Designing a minibinder for a Sphingobacterium UspA domain-containing protein

Target sequence: MDKTILVLTDFSENSWTAIRYAANLAKKFNWTVELLHTYTIPIKDSVHAKMENMFLKPQKEEAESMLKDWQIRIDDEFPDLRCKTVSLAGNLEKTVLNLLQEKEYHFIVMGAKGKGMIQKAVLGSNTFALIKKSPIGVLAVPITFQKFGLQNIALLSNFKASEYDLLDSFTLRVPEKFNLSLLHVTQKYISPKQEDIEDWKQKLSAQFSFNKIDYVEKNAVNRLDYNMPIPRCIDYMVEIEAIDLLLVSYSPKSFFKSIFSRNLTKAIYRNLTVPTFFKRNLY

Starting binder, 90 residues: GLSPEEKKRLAEEAQRQFMEAIEKLEREIEEKIEEDPEVADKLEITYNFVQAFKRYGKRKTRKGELTDEDVLIYIYTAYYIRKNKPKLLS

In silico complex, binder last:
Amino acid sequence: MDKTILVLTDFSENSWTAIRYAANLAKKFNWTVELLHTYTIPIKDSVHAKMENMFLKPQKEEAESMLKDWQIRIDDEFPDLRCKTVSLAGNLEKTVLNLLQEKEYHFIVMGAKGKGMIQKAVLGSNTFALIKKSPIGVLAVPITFQKFGLQNIALLSNFKASEYDLLDSFTLRVPEKFNLSLLHVTQKYISPKQEDIEDWKQKLSAQFSFNKIDYVEKNAVNRLDYNMPIPRCIDYMVEIEAIDLLLVSYSPKSFFKSIFSRNLTKAIYRNLTVPTFFKRNLY
Amino acid sequence: GLSPEEKKRLAEEAQRQFMEAIEKLEREIEEKIEEDPEVADKLEITYNFVQAFKRYGKRKTRKGELTDEDVLIYIYTAYYIRKNKPKLLS
């Protein structure tokens, strides 16, 4: 069965890095890459309908020219990759959501600014809106990505049922046996009971086939100086465990968690150090 | 009508004003983001628009062949940016 991943580009260095990651996935699993660029008019209400073409036509021409150039780059670096390009006028979020209703995509791949790039780069805000609303997984690739791997995969864990659904969604689409690290951030030195940790590991291992499954935690409170922000705790564990890919569940409807989940997920997205698969969970 | 030399001079002036407007808006967006990175989300659509037109202008300059339509695009884009600057930066 042919599988297609939807890859977003704004012709930035971030998006090229994401394309290289997507190409590695697509070659490994024999998927098709559909490369999408969208363009629009800011403040469209201030533009008369008969003048809209004057602002859209140059953008369409530039998009088509850039997509041709980027297709050549892709073909040169990934000669056997099945890749096609599409440009569409419209808001990115709306256009992508409409496409998802018309075609079946495995998941979305996009570039992210990554840790430390916010002050110099503008791109990424529309792509976080996709994480909030997409019915399928969104794989965000930071510009710092260098080495493709699927051996060490981490799950950001609070022992919630949504994590099971996230793993199910991911493993159905990425048929790879890997090492799983459950990453947990503790606060106030309050750790889960060892029996609860082992029970969760057993439940996951009963449903999914891993090479191994480990548990790693990092306390957000340090001894001397300050609270460490949750994204930095995650980054520390990702580095120590040599994580290739991080899995994150986004849950917008939980009581307190809807506020923290949005702000936490946005903070994680803005501070990525590895490719990260986000999945919206409605229960 | 306009002579060939007059048309060329007007096209070159339109192109200059267009590139100045685009590059100035680009710098203003980048300065706002440097001062307050939280505004980046709000300015992303405008920034992408600026980048697309910047690439368009550079490509047309490199080719050296400006059509009457290109000149109108230059004039109206510069006007659009000037007229809508506060909203484009908010």

The site on the target includes a loop bearing P42 and I43, a helical stretch from M51 to M66, and the region around V122 and S125. The binder meets it mainly through its second and third helices. All structures and outcomes here are a model's predictions about the interface, not laboratory measurements. Each design adds substitutions to the best design so far and is compared with it.

What does E34→D do in the binder's first helix?

Result: Predicted affinity is about the same. Neither glutamate nor the shorter aspartate makes a steady contact with the target, and the negative charge is preserved. The starting design stays in place.

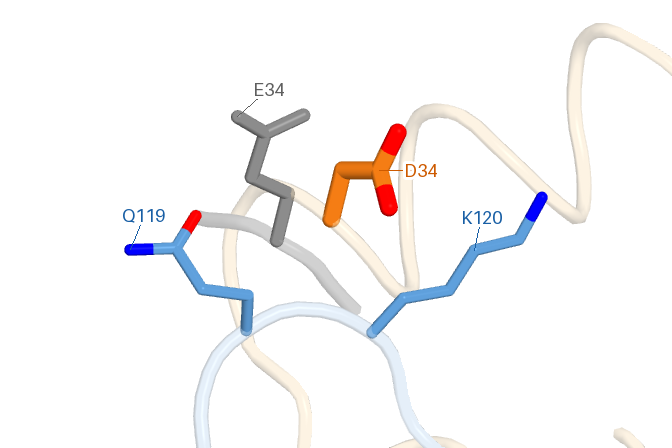
E34→D near target Q119 and K120, with the old side chain gray, the new one orange and target residues blue. In every panel, a dashed line is a polar contact in that particular model; some don't hold up in repeat predictions, and the text doesn't count them.

What about A40→L, in the second helix?

Result: The design is predicted to bind much more weakly and is set aside. Alanine only grazes target K113, V122 and S125. Leucine lies against target G116 and M117, the binder shifts, and binder Y80 loses its hydrogen bond to the target backbone. The larger side chain may not fit the original arrangement.

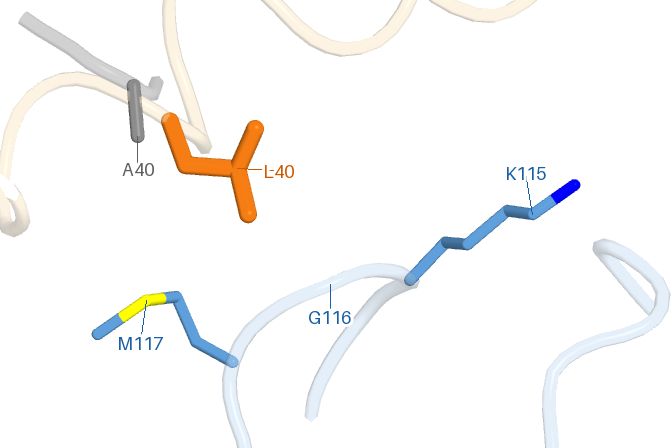
A40→L with target K115, G116 and M117, the old binder overlaid on the new pose.

How does R55→M/Y80→F fare, across the second and third helices?

Result: It comes out behind in the prediction and is not kept. Binder R55 rests against target E62 and M66, while methionine keeps only E62 and has no positive charge to complement it. Phenylalanine retains tyrosine's contacts with target V47 and F55 and adds I43, but lacks the hydroxyl that bonds to the backbone of target P42. Either substitution could be responsible.

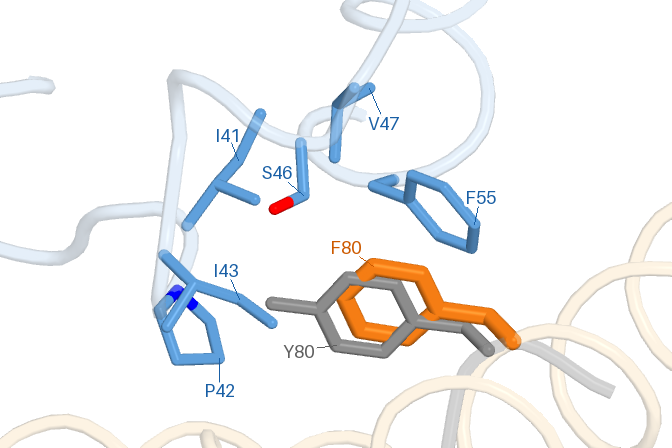
Y80→F among target P42, I43, V47 and F55.

What follows from Y47→A in the second helix?

Result: The prediction is essentially level, so tyrosine stays. Its contact with target V122 disappears, while binder E44 gains a hydrogen bond to target N126 and binder L72 settles against target M54. The ring appears dispensable, or these small gains offset its removal.

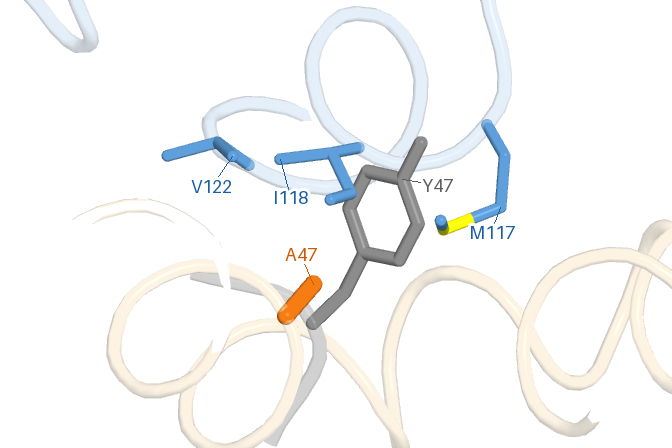
Y47→A beside target M117, I118 and V122.

And the neighboring substitution, T46→S?

Result: Predicted affinity decreases, and threonine is retained. Both side chains merely brush target P42, and binder Y76, T77 and Y80 actually gain contacts. The contacts do not explain this loss.

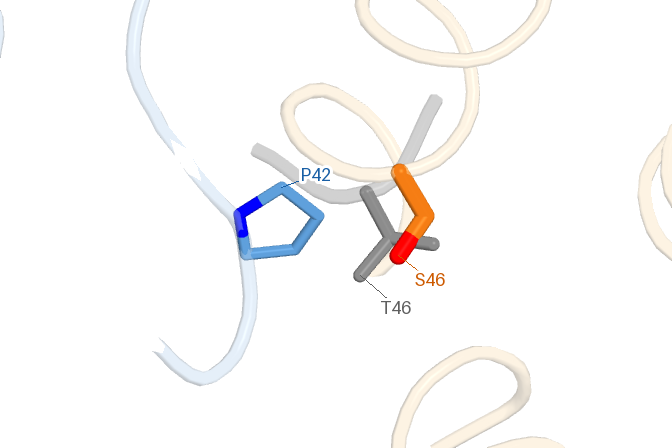
T46→S next to target P42.

What happens with L72→I/Y80→L, both in the third helix?

Result: This is a large predicted loss, and the pair is discarded. Isoleucine sits more firmly on target M54 than binder L72 does. Leucine at position 80 keeps target F55 but gives up V47 and the hydrogen bond to the P42 backbone. Its shorter reach is a plausible cause, although this design cannot separate the substitutions.

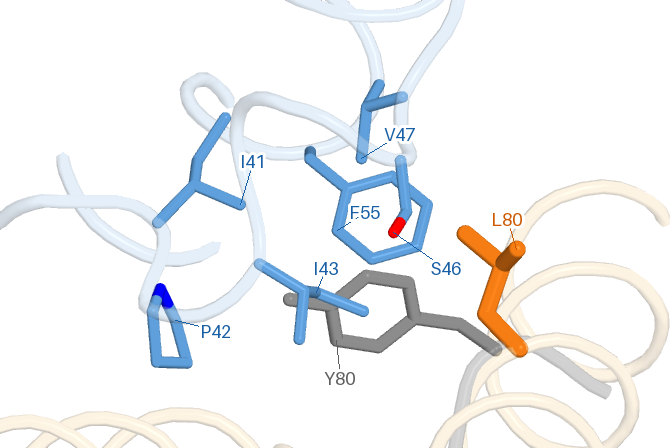
Y80→L with target P42, V47 and F55.

How does the binder respond to F53→K/K87→R, in the second and third helices?

Result: It falls far behind in the prediction, and neither substitution is kept. Beforehand, binder F53 nestles against target F55, P58 and Q59, and binder K87 touches target I43. Afterward, the model cannot place the binder reliably. Putting a charge where an aromatic ring meets a largely nonpolar patch seems more disruptive than exchanging basic residues, but the effects are not isolated.

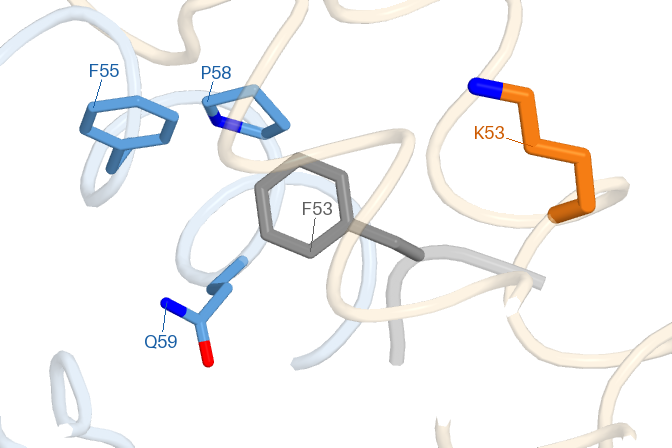
F53→K near target F55, P58 and Q59, the variant overlaid on the earlier pose.

Back in the first helix, what does E34→I do?

Result: Predicted affinity drops sharply, and the starting design remains the best so far. The binder's placement becomes uncertain, even though E34 has no lasting target contact to lose. Since aspartate is tolerated, charge or polarity may matter here, but the contacts offer no explanation.

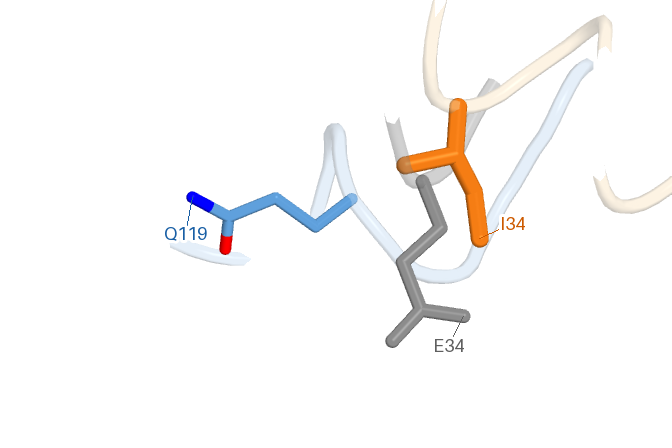
E34→I near target Q119, the variant overlaid on the earlier pose.

What comes of A52→L/R55→S in the second helix?

Result: The design is predicted to bind more tightly and becomes the best so far. Binder A52 reaches only target Q59, whereas leucine also meets Y39, E62 and M66. Serine gives up arginine's contact with target M66 but hydrogen-bonds to E62. Nearby, binder N48 gains hydrogen bonds to target H37 and the backbone of T38. Leucine may fill a hollow while the smaller serine leaves it room, but the credit belongs to the pair, and both are carried forward.

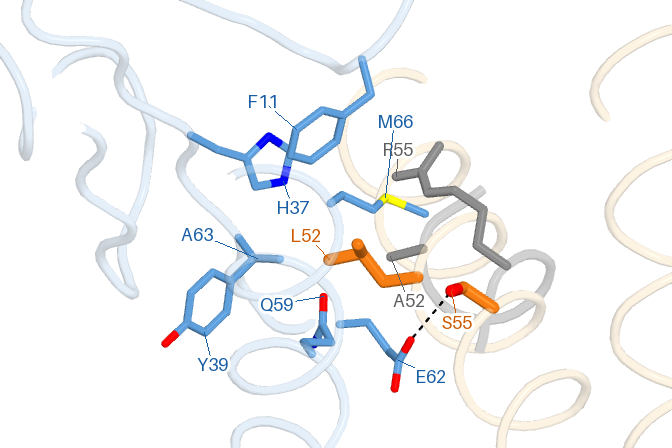
A52→L/R55→S facing target Y39, Q59, E62 and M66.

On this background, what does Y76→A do in the third helix?

Result: There is no appreciable change in predicted affinity, and the substitution is not adopted. Tyrosine lies across target M51 and M54, while alanine still touches M54. The ring's additional reach seems to contribute little.

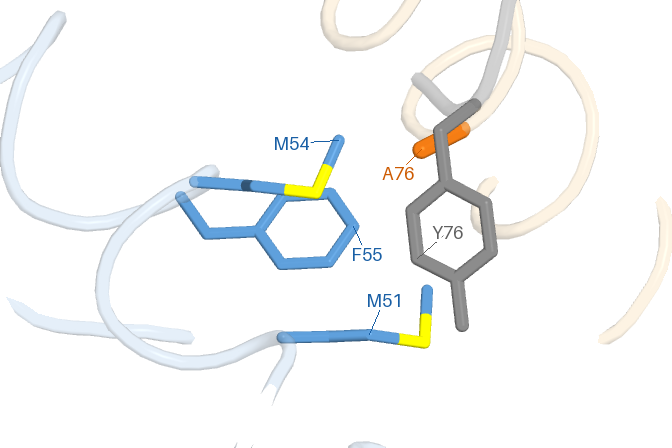
Y76→A opposite target M51, M54 and F55.

What about F53→Q alone, in the second helix?

Result: The design is predicted to bind far more weakly, so phenylalanine stays. With glutamine replacing the ring that rests on target F55, P58 and Q59, no dependable binding arrangement emerges. Glutamine is uncharged, so the likely problem, shared with the earlier lysine, is the loss of a broad hydrophobic surface.

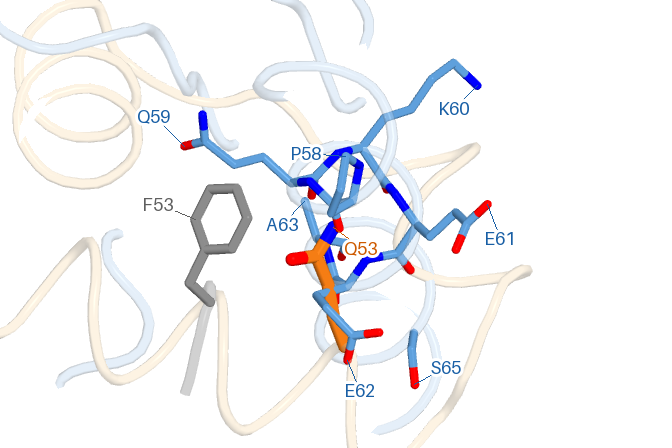
F53→Q near target P58, Q59 and E62, the variant overlaid on the earlier pose.

How does L72→G/Y80→L fare in the third helix?

Result: It comes out well behind in the prediction and is dropped. Glycine, like binder L72, scarcely meets target M54, and it may also loosen the helix. Leucine at position 80 again keeps target F55 while losing V47 and the P42 hydrogen bond. Elsewhere, binder D41 loses a salt bridge to target R270. Both substitutions remain suspects.

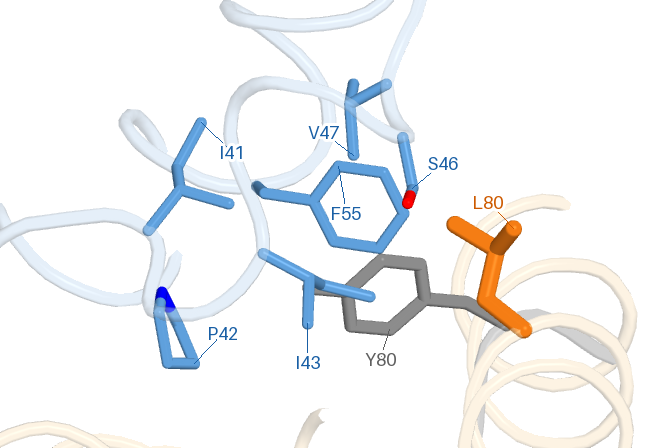
Y80→L beside target P42, V47 and F55.

What does Y80→L do by itself?

Result: Predicted affinity decreases steeply, and tyrosine is kept. The model no longer settles on a position for the binder. This substitution is therefore sufficient for a large loss, and it may account for both earlier designs that contain it. Leucine probably cannot span target V47 and F55 as an aromatic ring does, and it cannot hydrogen-bond to the loop.

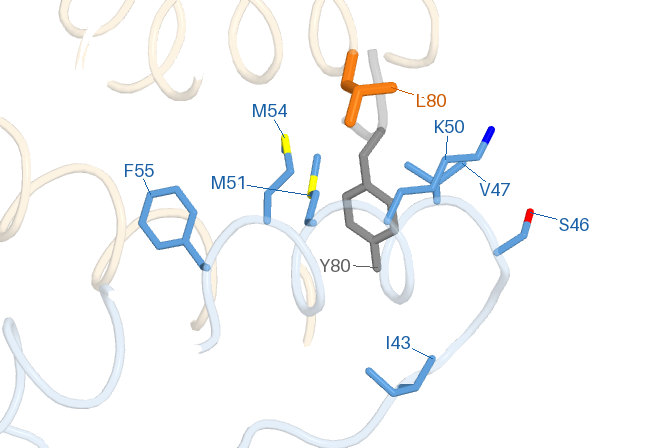
Y80→L among target I43, V47, M51 and F55.

What is the effect of Q51→M in the second helix?

Result: This is a predicted gain, and the design takes over as the best so far. Glutamine makes only glancing contact with target M66, while methionine fits against both M66 and F11. A flexible nonpolar side chain probably suits these hydrophobic neighbors better than an amide does. Binder T46 eases away from target P42, but the design is favored even so.

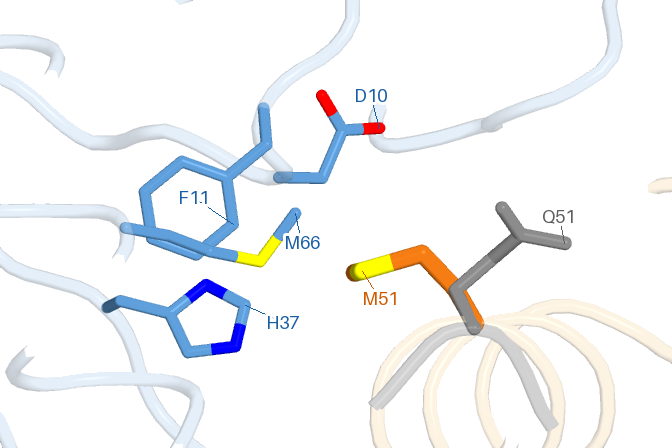
Q51→M with target F11, H37 and M66.

What happens with T46→N/L52→S, also in the second helix?

Result: The prediction shows a large loss, and the pair is rejected. Asparagine, like threonine, hardly reaches target P42. Binder L52 by now contacts target Y39, Q59, E62, A63 and M66, of which serine keeps only Q59. The binder shifts, and its N48 loses the hydrogen bond to target H37. Emptying the space leucine fills is a likely cause, but replacing T46 was costly earlier and may contribute.

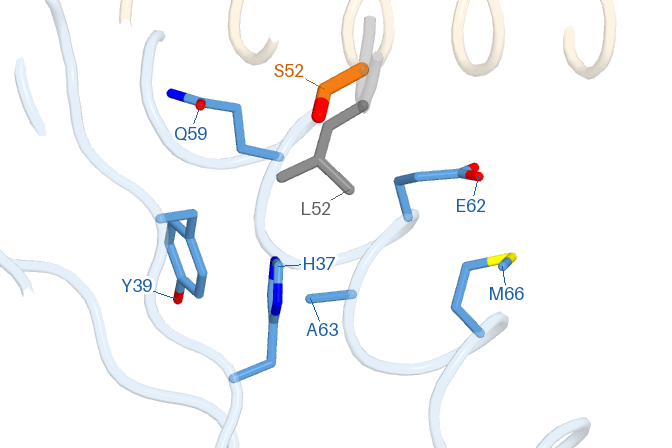
L52→S facing target Y39, Q59, E62, A63 and M66.

And A40→R/L52→Q, in the same helix?

Result: The design is predicted to bind much more weakly and is not carried forward. Binder A40 lightly touches target K113 and V122, and binder L52 fills the patch around target Y39 and M66. With both replaced, the binder's position is unresolved. Arginine adds bulk and positive charge near a target lysine, while glutamine brings polarity to a partly hydrophobic hollow. Either could explain the loss.

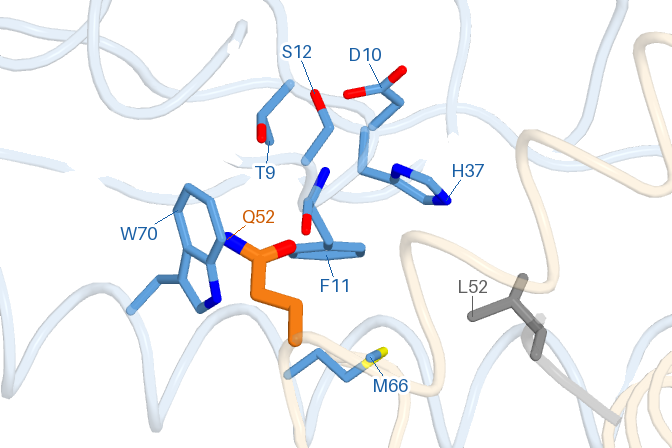
L52→Q near target F11, H37 and M66, the variant overlaid on the earlier pose.

The best design overall carries Q51→M/A52→L/R55→S. It is predicted to bind much more tightly than the starting design, and its interface is modelled with confidence.

Final sequence: GLSPEEKKRLAEEAQRQFMEAIEKLEREIEEKIEEDPEVADKLEITYNFVMLFKSYGKRKTRKGELTDEDVLIYIYTAYYIRKNKPKLLS

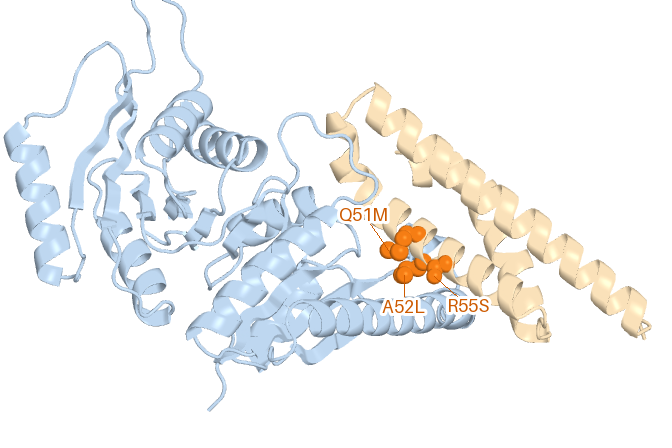
The final complex, with the target pale blue, the binder pale orange and side chains that differ from the start shown as orange spheres.

What does this target want from a binder? The predictions favor aromatic side chains at binder positions 53 and 80: phenylalanine against target F55, P58 and Q59, and tyrosine against target V47 and F55. The Y80 hydrogen bond is absent from the final model, so the ring may matter more than the hydroxyl. They also favor methionine at binder position 51, toward target F11 and M66, and leucine at 52 paired with a small hydrogen-bonding serine at 55, beside target E62.

Polar contacts surround this core, although no substitution tests them directly. Binder N48 bonds to target H37 and T38, and binder E44 to target N126. Salt bridges join binder E38 and D41 to target R270, binder R59 to target E61 and E62, and binder E69 to target K57.

The predictions favor keeping binder position 40 small, 46 as threonine and 34 acidic, while Y47 and Y76 each tolerate alanine. They argue against polar residues at 53, leucine at 80, bulk at 40 and isoleucine at 34, and, less certainly, against polar residues at 52.